# Substitutions in a nanobody designed against nucleoside triphosphate pyrophosphatase

Target, nucleoside triphosphate pyrophosphatase: MEAGRPRLVLASSSPQRRRILGDLGLDFTVRATEVAEEDEGAPRVVASENALRKALAGAAAPEGDEEVVLGCDTLVATEGVQIWGKPADEDAARATLRRLSGRTHEVVSGLALVRRGDVRAATEVTRVEFRTLDEDTITWYLGCGEWRGRAGGYAIQGRGAALVRRIEGDYLNVVGLPVAALIDLWPRIMRDHASPVAPS

Starting binder, a 118-residue nanobody: EVQLVESGGGLVQAGGSLRLSCAASGSTGSELLMRWYRQAPGKQRELVASIFSDGDADYVDSVKGRFTISRDNAENTLYLQMNSLKPEDTAVYYCWDLRLGGRATEYWGQGTQVTVSS

The predicted pose of the binder on its target:
């Protein structure tokens, strides 16, 4: 009798988050719902509220019995207060990279799990130190197009790795899903939703 | 540590109104979400209304249009305005607060009794 084992639902259309969950071997479905997202306020609160809004929206129209809905939101912030959104164009992306150059910024994610209206939530903050970027480096990076659609105007995977000197925290948080914080919120996730380890 | 104290419950006739209050003290961290729950005798606790820190609110269908959740940031107080009360609304009403410190932690109040007579 396997009744009551919850199904994992990802309330995000993010390819990075789907890839991370898939690489962990988790069974899940995707139910992304459009929600109004906040982009002003304290970064940890904004990320957590956005994650919670996504999870609650995904939970509002269940497609079966017992679900756990995962919401996530990821921001780039400086000084713990200034949120850097997705640049609208190349000039904005250049201005953002100049601002991050030679400095440490924060990648702030909120996580939320919703099950039958019960809520668990967490925040992960990862510090990312950029190299000092000269204009040739910025032009080179912008030419690859990875900056499009990314908070802070960069993606740490791919060519954006060349912009980063070091990180302090969770690398997967910088990619888009803080797996360590997810496991802290749901310690049994791997036992409940992953394939068994095959005999060697 | 956060403490939540509900007040404003009582006995009211059907069709009447009550305003519940929930005062938060010892506040640390940032509020993510506040809720009112209720529990009728012999039944499971159920969600009534939710409000985010920016005032965005949501309600279960059975109270929509009759109940209004609100908050007063200056007084650090959550409210539930209950109008057009029905005997089915009889329950202990609980305040719930989800706060972000290092992690999100939920806090519960002790509850206040609402009794609606026919």
């Amino acid at each position: 009798m396997e009744a009551g084992r919850p199904r994992l639902v990802l309330a995000s259309s993010s390819p990075q988050r789907r890839r991370i969950l898939g690489d962990l071997g988790l069974d899940f479905t995707v139910r992304a719902t459009e929600v109004a997202e906040e982009d002003e306020g304290a970064p940890r609160v904004v990320a957590s509220e956005n994650a919670l809004r996504k999870a609650l929206a995904g939970a509002a129209a269940p497609e079966g019995d017992e679900e756990v809905v995962l919401g996530c939101d990821t921001l780039v912030a400086t000084e713990g207060v200034q949120i850097w959104g997705k640049p609208a164009d190349e000039d904005a992306a250049r201005a953002t990279l100049r601002r991050l150059s030679g400095r440490t910024h924060e990648v702030v994610s909120g996580l939320a799990l919703v099950r039958r209206g019960d809520v668990r939530a967490a925040t992960e903050v990862t510090r990312v130190e950029f190299r000092t970027l000269d204009e040739d480096t910025i032009t080179w990076y912008l030419g690859c197009g990875e900056w499009r659609g990314r908070a802070g105007g960069y993606a740490i995977q791919g060519r954006g790795a060349a912009l980063v000197r070091r990180i302090e925290g969770d690398y997967l948080n910088v990619v888009g899903l803080p797996v360590a914080a997810l496991i802290d919120l749901w310690p049994r996730i791997m036992r409940d939703h992953a394939s068994p380890v095959a005999p060697s | 540590e956060v403490q939540l104290v509900e007040s404003g419950g009582g006995l009211v006739q059907a069709g009447g109104s009550l305003r519940l209050s929930c005062a938060a003290s010892g506040s640390t961290g940032s509020e993510l979400l506040m809720r009112w729950y209720r529990q009728a005798p012999g039944k499971q606790r159920e969600l009534v209304a939710s409000i985010f820190s920016d005032g965005d609110a949501d309600y279960v269908d059975s109270v929509k249009g009759r109940f209004t959740i609100s908050r007063d940031n200056a007084e650090n107080t959550l409210y539930l305005q209950m109008n057009s009360l029905k005997p089915e609304d009889t329950a202990v009403y609980y305040c719930w607060d989800l706060r972000l410190g290092g992690r999100a932690t939920e806090y519960w109040g002790q509850g206040t009794q609402v009794t609606v007579s026919s």

The target site comprised helical residues (Arg44, Val45, Ser48, Glu49, Leu52, Arg53, Leu56, Ala180, Ala181, Asp184 and Leu185), strand residues (Asp118, Val119 and Ala121 to Glu124) and the loop residues Glu38 and Gly117. All structures and binding effects described here were computed, and none was measured.

Numbering is sequential along each chain and follows no antibody scheme. Each variant was compared with the working design, the best up to that point. At first this was the starting binder, which could not be placed reliably on the target.

## Gly101Tyr/Arg103Lys

Given Gly101Tyr/Arg103Lys, the binder was predicted to bind the target worse. These CDR3 substitutions added an aromatic ring and exchanged one positive side chain for another. The binding position remained uncertain, so contacts offered no explanation.

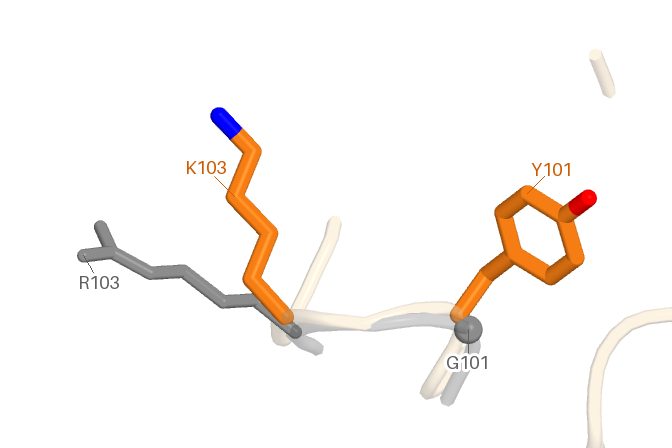
Gly101Tyr/Arg103Lys, with the old binder laid onto the new pose, old side chains gray and new ones orange; target residues, blue in the close-ups, are too distant to appear. Throughout, dashed lines are the polar contacts of just the one model drawn; the text goes by what most predictions agree on, which may be fewer bonds.

## Leu98Trp

The bottom line on Leu98Trp was poorer predicted binding. A larger hydrophobic side chain in CDR3 did not settle the binder on the target, and the variant was discarded.

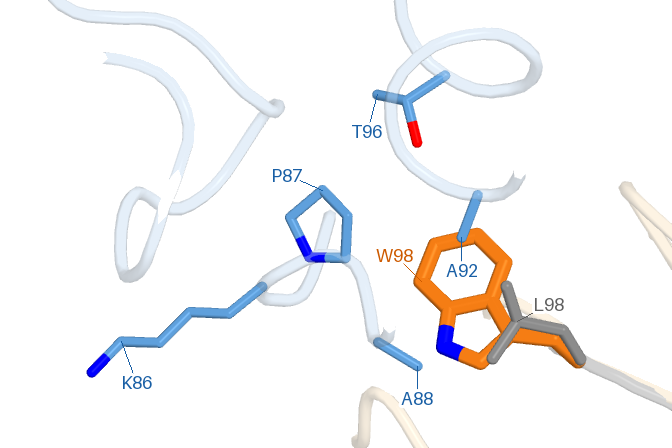
Leu98Trp, with the old binder laid onto the new pose, beside target Lys86, Pro87, Ala88, Ala92 and Thr96.

## Leu32Ile/Phe52Trp

The Leu32Ile/Phe52Trp variant, also built from the starting binder, was predicted to be the weaker of the two. It moved a side-chain branch in CDR1 and enlarged a ring in CDR2. Without a dependable pose, neither change could be interpreted.

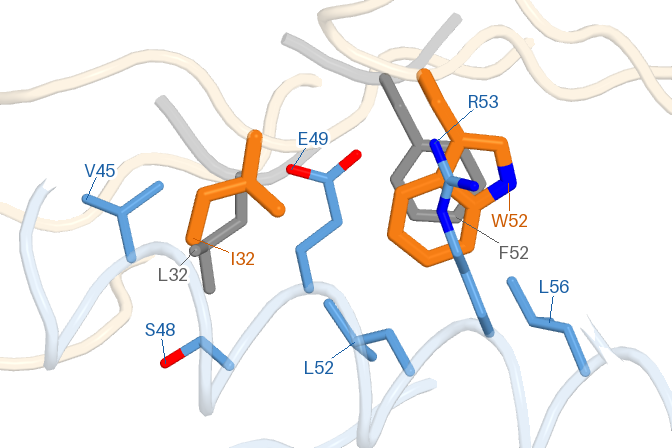
Leu32Ile/Phe52Trp with target Val45, Ser48, Glu49, Leu52, Arg53 and Leu56.

## Gly101Trp

With Gly101Trp, the binder was expected to bind worse. Replacing this CDR3 glycine added bulk and restricted the backbone, but no trustworthy complex emerged to show whether either mattered. The starting binder was retained.

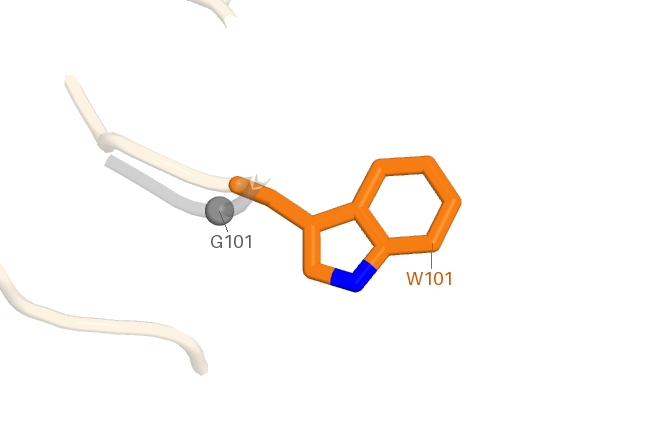
Gly101Trp, with the old binder laid onto the new pose and no target residue near enough to draw.

## Gly29Ser/Asp54Asn

For Gly29Ser/Asp54Asn, the result was greatly improved predicted binding. The binder now took up a defined pose, with Asn54 in CDR2 hydrogen-bonded to target Glu38 and Arg53. Ser29 in CDR1 made no lasting target contact.

A neutral amide can both donate and accept hydrogen bonds, which suits a position between an acid and a base, whereas aspartate may have been repelled by target Glu38. Neither substitution was tested alone, however, and Ser29 could have helped indirectly. Both entered the working design.

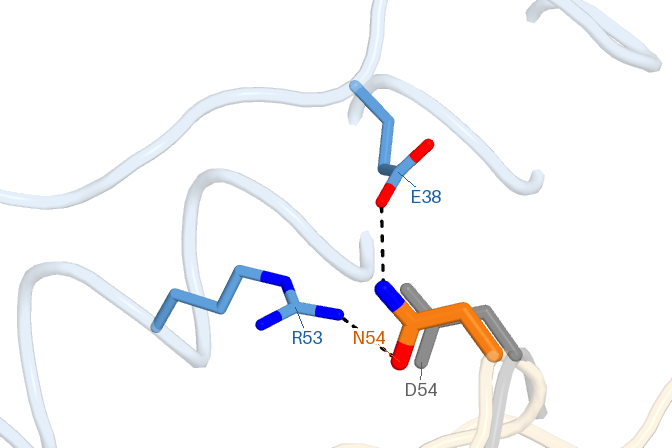
Asp54Asn with target Glu38 and Arg53.

## Leu33Ile/Arg35Ser

Built from the new working design, Leu33Ile/Arg35Ser was predicted to be much the weaker binder. In CDR1, Leu33 had grazed target Leu56, and Ile33 likewise only brushed target Glu49, Leu52 and Leu56. Binder Arg35 had hydrogen-bonded to the backbone of target Gly117, which the short serine apparently could not reach.

The bonds from binder Asn54 to target Glu38 and from binder Ala104 to target Ala121 also vanished, and binder Glu106 approached the like-charged target Asp118. New contacts from binder Ser53 to target Glu49 and from binder Trp96 to target Val119 evidently did not compensate.

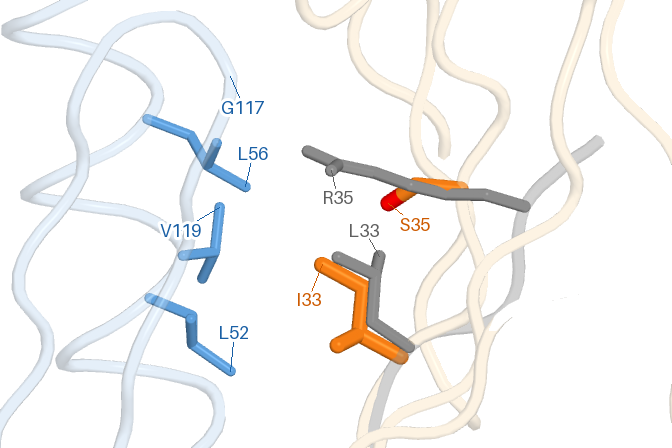
Leu33Ile/Arg35Ser with target Leu52, Leu56, Gly117 and Val119.

## Ala104Ile

On receiving Ala104Ile, the binder was predicted to bind far worse. Ala104 in CDR3 had rested against target Ala121 and shared a backbone hydrogen bond with it. The variant had no reliable pose, suggesting that a larger, branched side chain fitted poorly so close to the target strand.

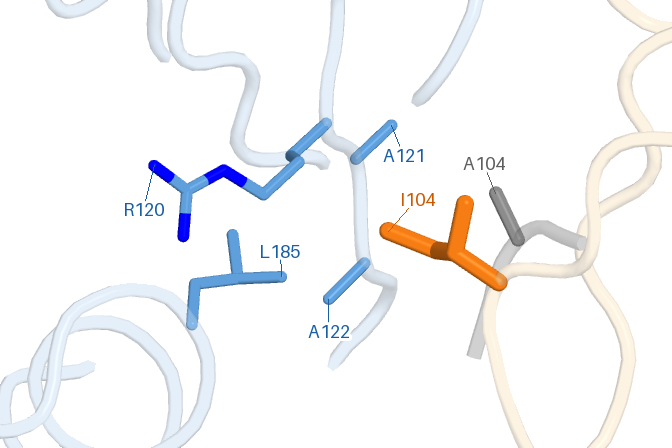
Ala104Ile laid onto the earlier pose, with target Arg120, Ala121, Ala122 and Leu185.

## Gly102Tyr

The outcome of Gly102Tyr was improved predicted binding. Gly102 in CDR3 had only skimmed target Arg44 and Thr123. Tyr102 formed a backbone-to-backbone hydrogen bond with target Thr123 and another hydrogen bond to target Asp184, while the backbone of binder Gly101 also bonded to target Thr123. Tyrosine's length and hydroxyl plausibly let the loop link the target's strand and helix. The substitution was carried forward.

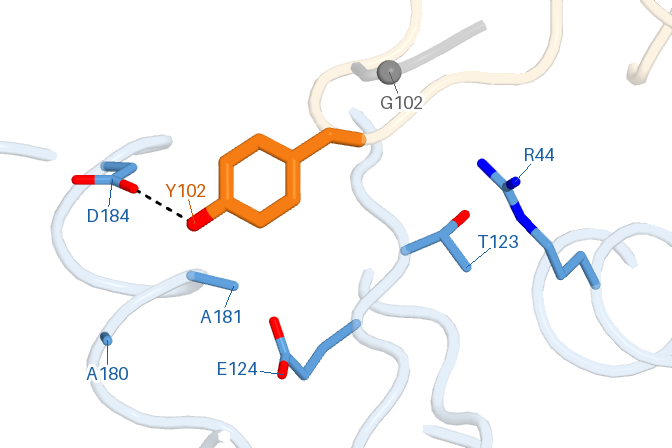
Gly102Tyr with target Arg44, Thr123, Glu124, Ala180, Ala181 and Asp184.

## Asn54Phe

The Asn54Phe variant was modelled as a far weaker binder than the working design. Binder Asn54 had hydrogen-bonded to target Arg53, whereas the phenyl ring lay against target Glu38, Val45 and Glu49. The bond from binder Gly101 to target Thr123 was lost too. A ring without polar groups was probably a poor partner for this largely charged patch.

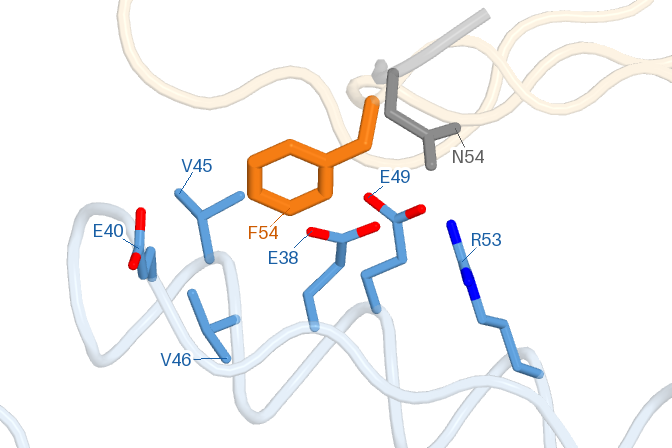
Asn54Phe with target Glu38, Glu40, Val45, Val46, Glu49 and Arg53.

## Leu32Arg/Tyr102Phe

Given Leu32Arg/Tyr102Phe, the binder was expected to bind much worse, and its placement became uncertain. Binder Leu32 had nestled against target Ser48 and Leu52, and binder Tyr102 had bonded to target Thr123 and Asp184. The variant put a charge into a hydrophobic contact and removed the hydroxyl suited to target Asp184. Either could have caused the decline.

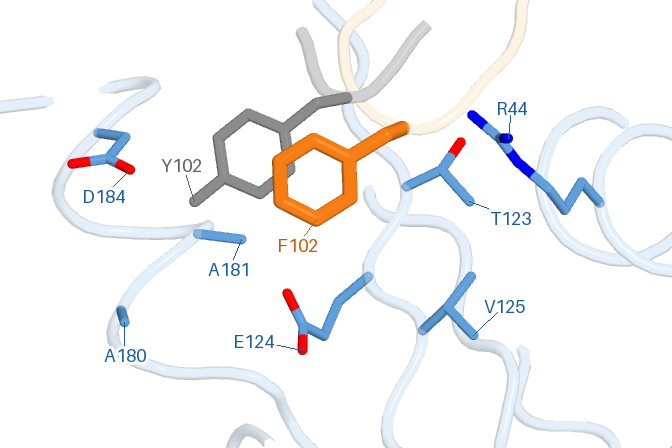
Tyr102Phe laid onto the earlier pose, with target Arg44, Thr123, Glu124, Val125, Ala180, Ala181 and Asp184.

## Gly101Arg

The bottom line on Gly101Arg was much poorer predicted binding. The backbone of binder Gly101 had bonded to target Thr123, but the variant lacked a defined pose. Repulsion from target Arg44 was possible. Since the uncharged tyrosine and tryptophan had also appeared in weaker variants, a need for glycine's small size or flexibility was the more general inference.

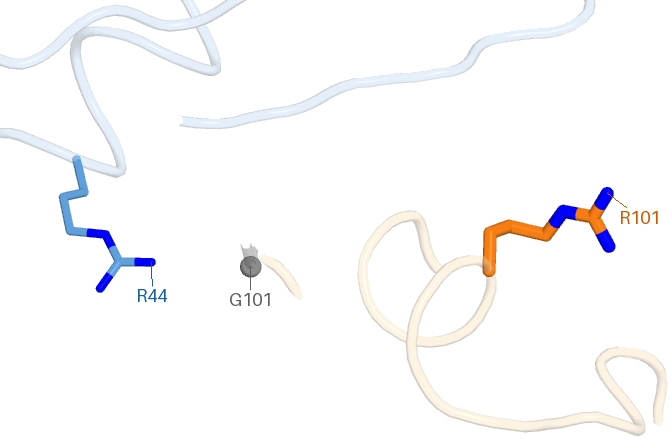
Gly101Arg laid onto the earlier pose, with target Arg44.

## Phe52Glu

Made from the same working design, Phe52Glu was predicted to be much the weaker binder. Binder Phe52 in CDR2 had covered target Leu52, Arg53 and Leu56, and with glutamate no convincing pose remained. Although an acid might have paired with target Arg53, hydrophobic packing on this helix seemed to matter more.

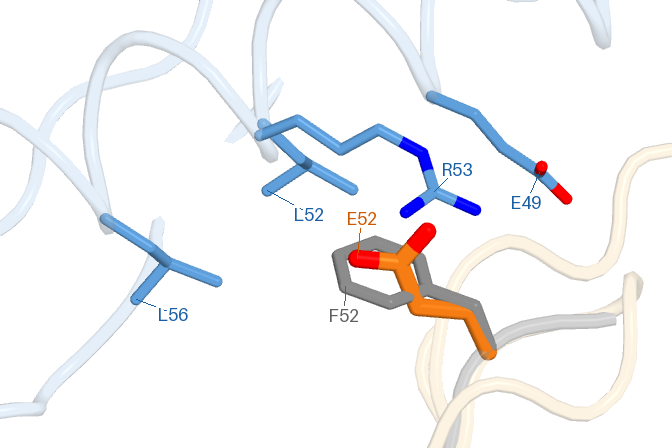
Phe52Glu laid onto the earlier pose, with target Glu49, Leu52, Arg53 and Leu56.

## Leu33Phe/Phe52Ser

With Leu33Phe/Phe52Ser, the binder was predicted to bind far worse and could not be placed reliably. The variant enlarged binder residue 33, previously in slight contact with target Leu56, and removed the ring covering target Leu52, Arg53 and Leu56. The result agreed with that of Phe52Glu, although Phe33 may have contributed.

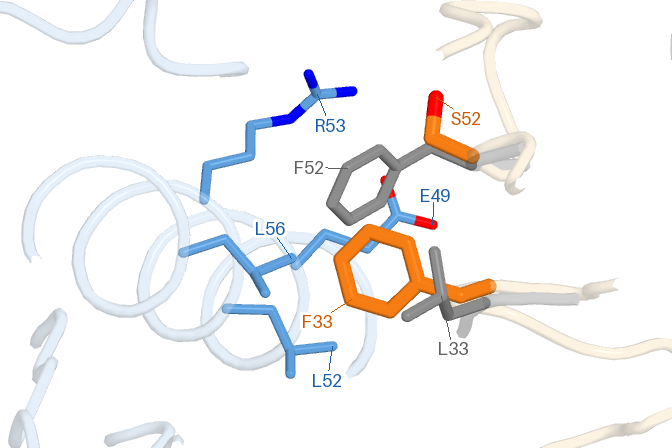
Leu33Phe/Phe52Ser laid onto the earlier pose, with target Glu49, Leu52, Arg53 and Leu56.

## Arg103Ile

For Arg103Ile, the result was greatly improved predicted binding. Arg103 in CDR3 had touched target Leu185 but lay near the like-charged target Arg120. Ile103 packed against target Asp184 and Leu185, probably relieving the repulsion while supplying a compact hydrophobic surface.

Binder Trp96, Leu100 and Tyr102 gained packing against target Val119, Thr123 and Ala181, respectively, although binder Phe52 lost touch with target Leu56. This variant became the working design.

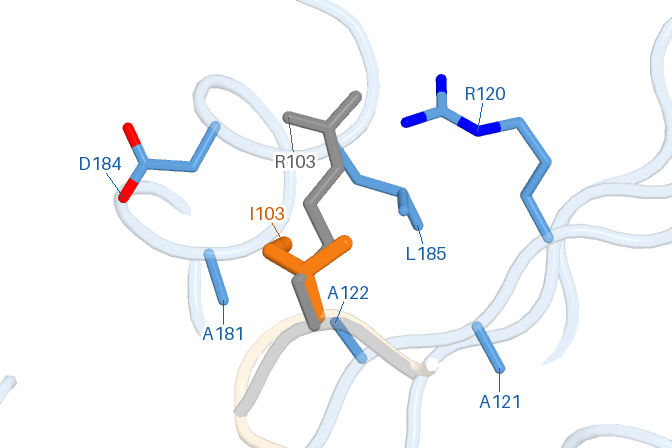
Arg103Ile with target Arg120, Ala121, Ala122, Ala181, Asp184 and Leu185.

## Ser30Pro

The Ser30Pro variant was predicted to be neither appreciably stronger nor weaker than the working design. Ser30 in CDR1 had grazed target Val45, and proline sat more fully against it. The added contact brought no evident benefit, so serine was kept.

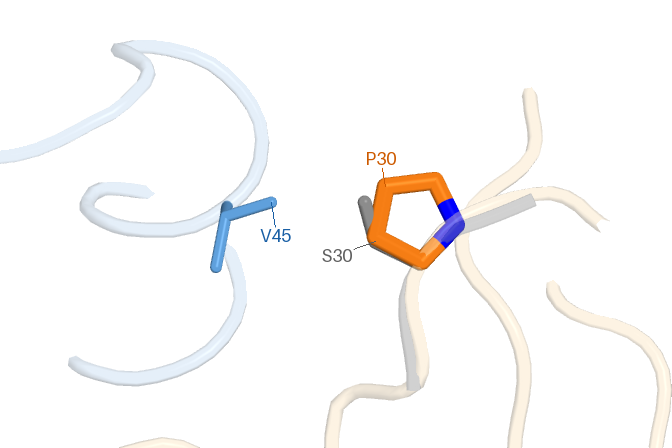
Ser30Pro with target Val45.

## Arg35Leu

Given Arg35Leu, the binder was expected to bind much worse. Leucine gave up the hydrogen bond to the target Gly117 backbone and leaned on target Val119, and the pose shifted. Binder Leu33 gained contact with target Leu56, and binder Tyr37 with target Gly117 and Val119. However, binder Ser53 lost its bond to target Glu49, and binder Asn54 lost those to target Glu38 and Arg53. Together with the earlier serine variant, this suggested that the long, hydrogen-donating arginine helped position the whole binder.

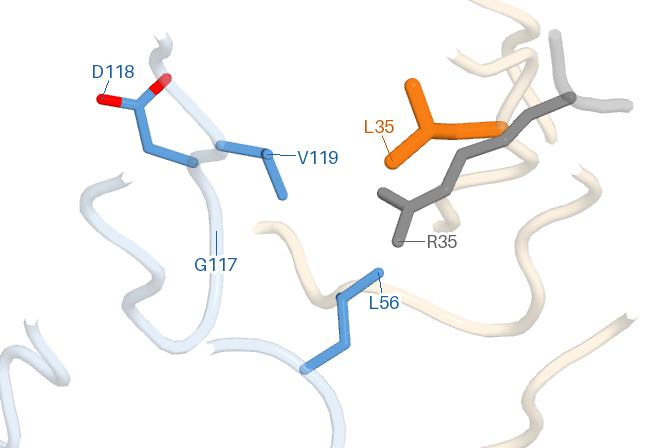
Arg35Leu with target Leu56, Gly117, Asp118 and Val119.

## Phe52Tyr/Ile103Leu

The outcome of Phe52Tyr/Ile103Leu was much poorer predicted binding. Binder Phe52 had packed against target Glu49, Leu52 and Arg53, of which tyrosine kept only Arg53. Binder Leu103 retained target Leu185 but lost Asp184, and binder Trp96 parted from target Val119. Even conservative changes thus appeared to loosen the fit, though their separate effects were unknown.

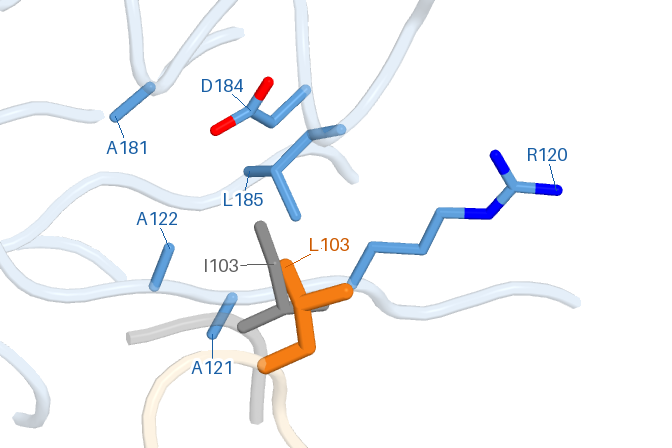
Ile103Leu with target Arg120, Ala121, Ala122, Ala181, Asp184 and Leu185.

## Tyr102Gly/Ala104Phe

Built from the working design, Tyr102Gly/Ala104Phe was modelled as a far weaker binder. Binder Gly102 kept the backbone bond to target Thr123 but lost tyrosine's contacts with target Ala181 and Asp184. Binder Phe104 kept the backbone bond to target Ala121 and extended its packing to target Ser48, Ala122 and Thr123.

Binder Phe52 and Leu98 gained contacts with target Leu56 and Val119, respectively, while binder Trp96 left target Val119, and binder Leu100 and Gly101 left target Thr123. The lost tyrosine, the added bulk or both may have unsettled CDR3.

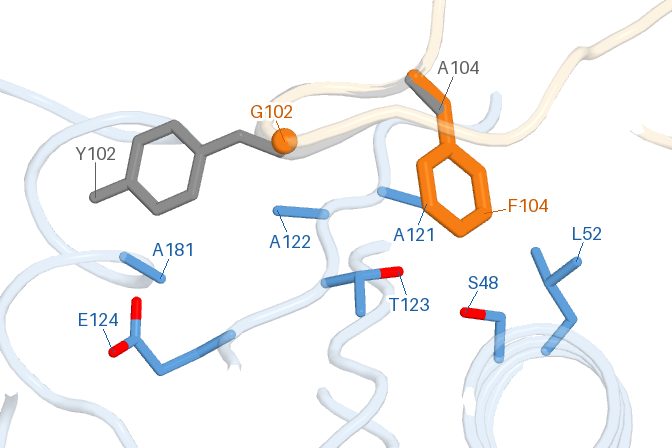
Tyr102Gly/Ala104Phe with target Ser48, Leu52, Ala121, Ala122, Thr123, Glu124 and Ala181.

## The final design

The best design overall carried Gly29Ser/Asp54Asn/Gly102Tyr/Arg103Ile. It was predicted to bind far better than the starting binder, through a confidently modelled interface.

Final binder: EVQLVESGGGLVQAGGSLRLSCAASGSTSSELLMRWYRQAPGKQRELVASIFSNGDADYVDSVKGRFTISRDNAENTLYLQMNSLKPEDTAVYYCWDLRLGYIATEYWGQGTQVTVSS

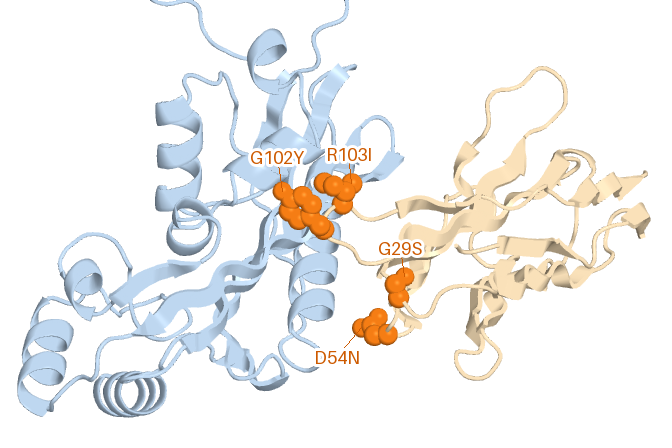
The final complex, with the target pale blue, the binder pale orange and side chains that differ from the start as orange spheres.

## What the predictions favored

On the target helix containing Leu52, the predictions favored hydrophobic packing by binder Leu32, Phe52 and Leu98, bordered by polar contacts. Binder Asn54 bridged target Glu38 and Arg53, binder Ser53 bonded to target Glu49, and binder Asp56 formed a salt bridge with target Arg53. Binder Arg35 supplied a long hydrogen-bond donor for the target Gly117 backbone.

Along the target strand, they favored close backbone pairing, with the small binder residues Gly101 and Ala104 bonded to target Thr123 and Ala121, and binder Trp96 and Leu100 packed alongside. The neighboring target helix was best served by binder Tyr102 bonding to target Asp184 and the uncharged binder Ile103 lying against target Leu185.

The predictions argued against bulk at binder positions 101 and 104, an acid at 52, a hydrophobic ring at 54, loss of the arginine at 35 and positive charge near target Arg120. Extra packing was no advantage in the variants that lost established hydrogen bonds.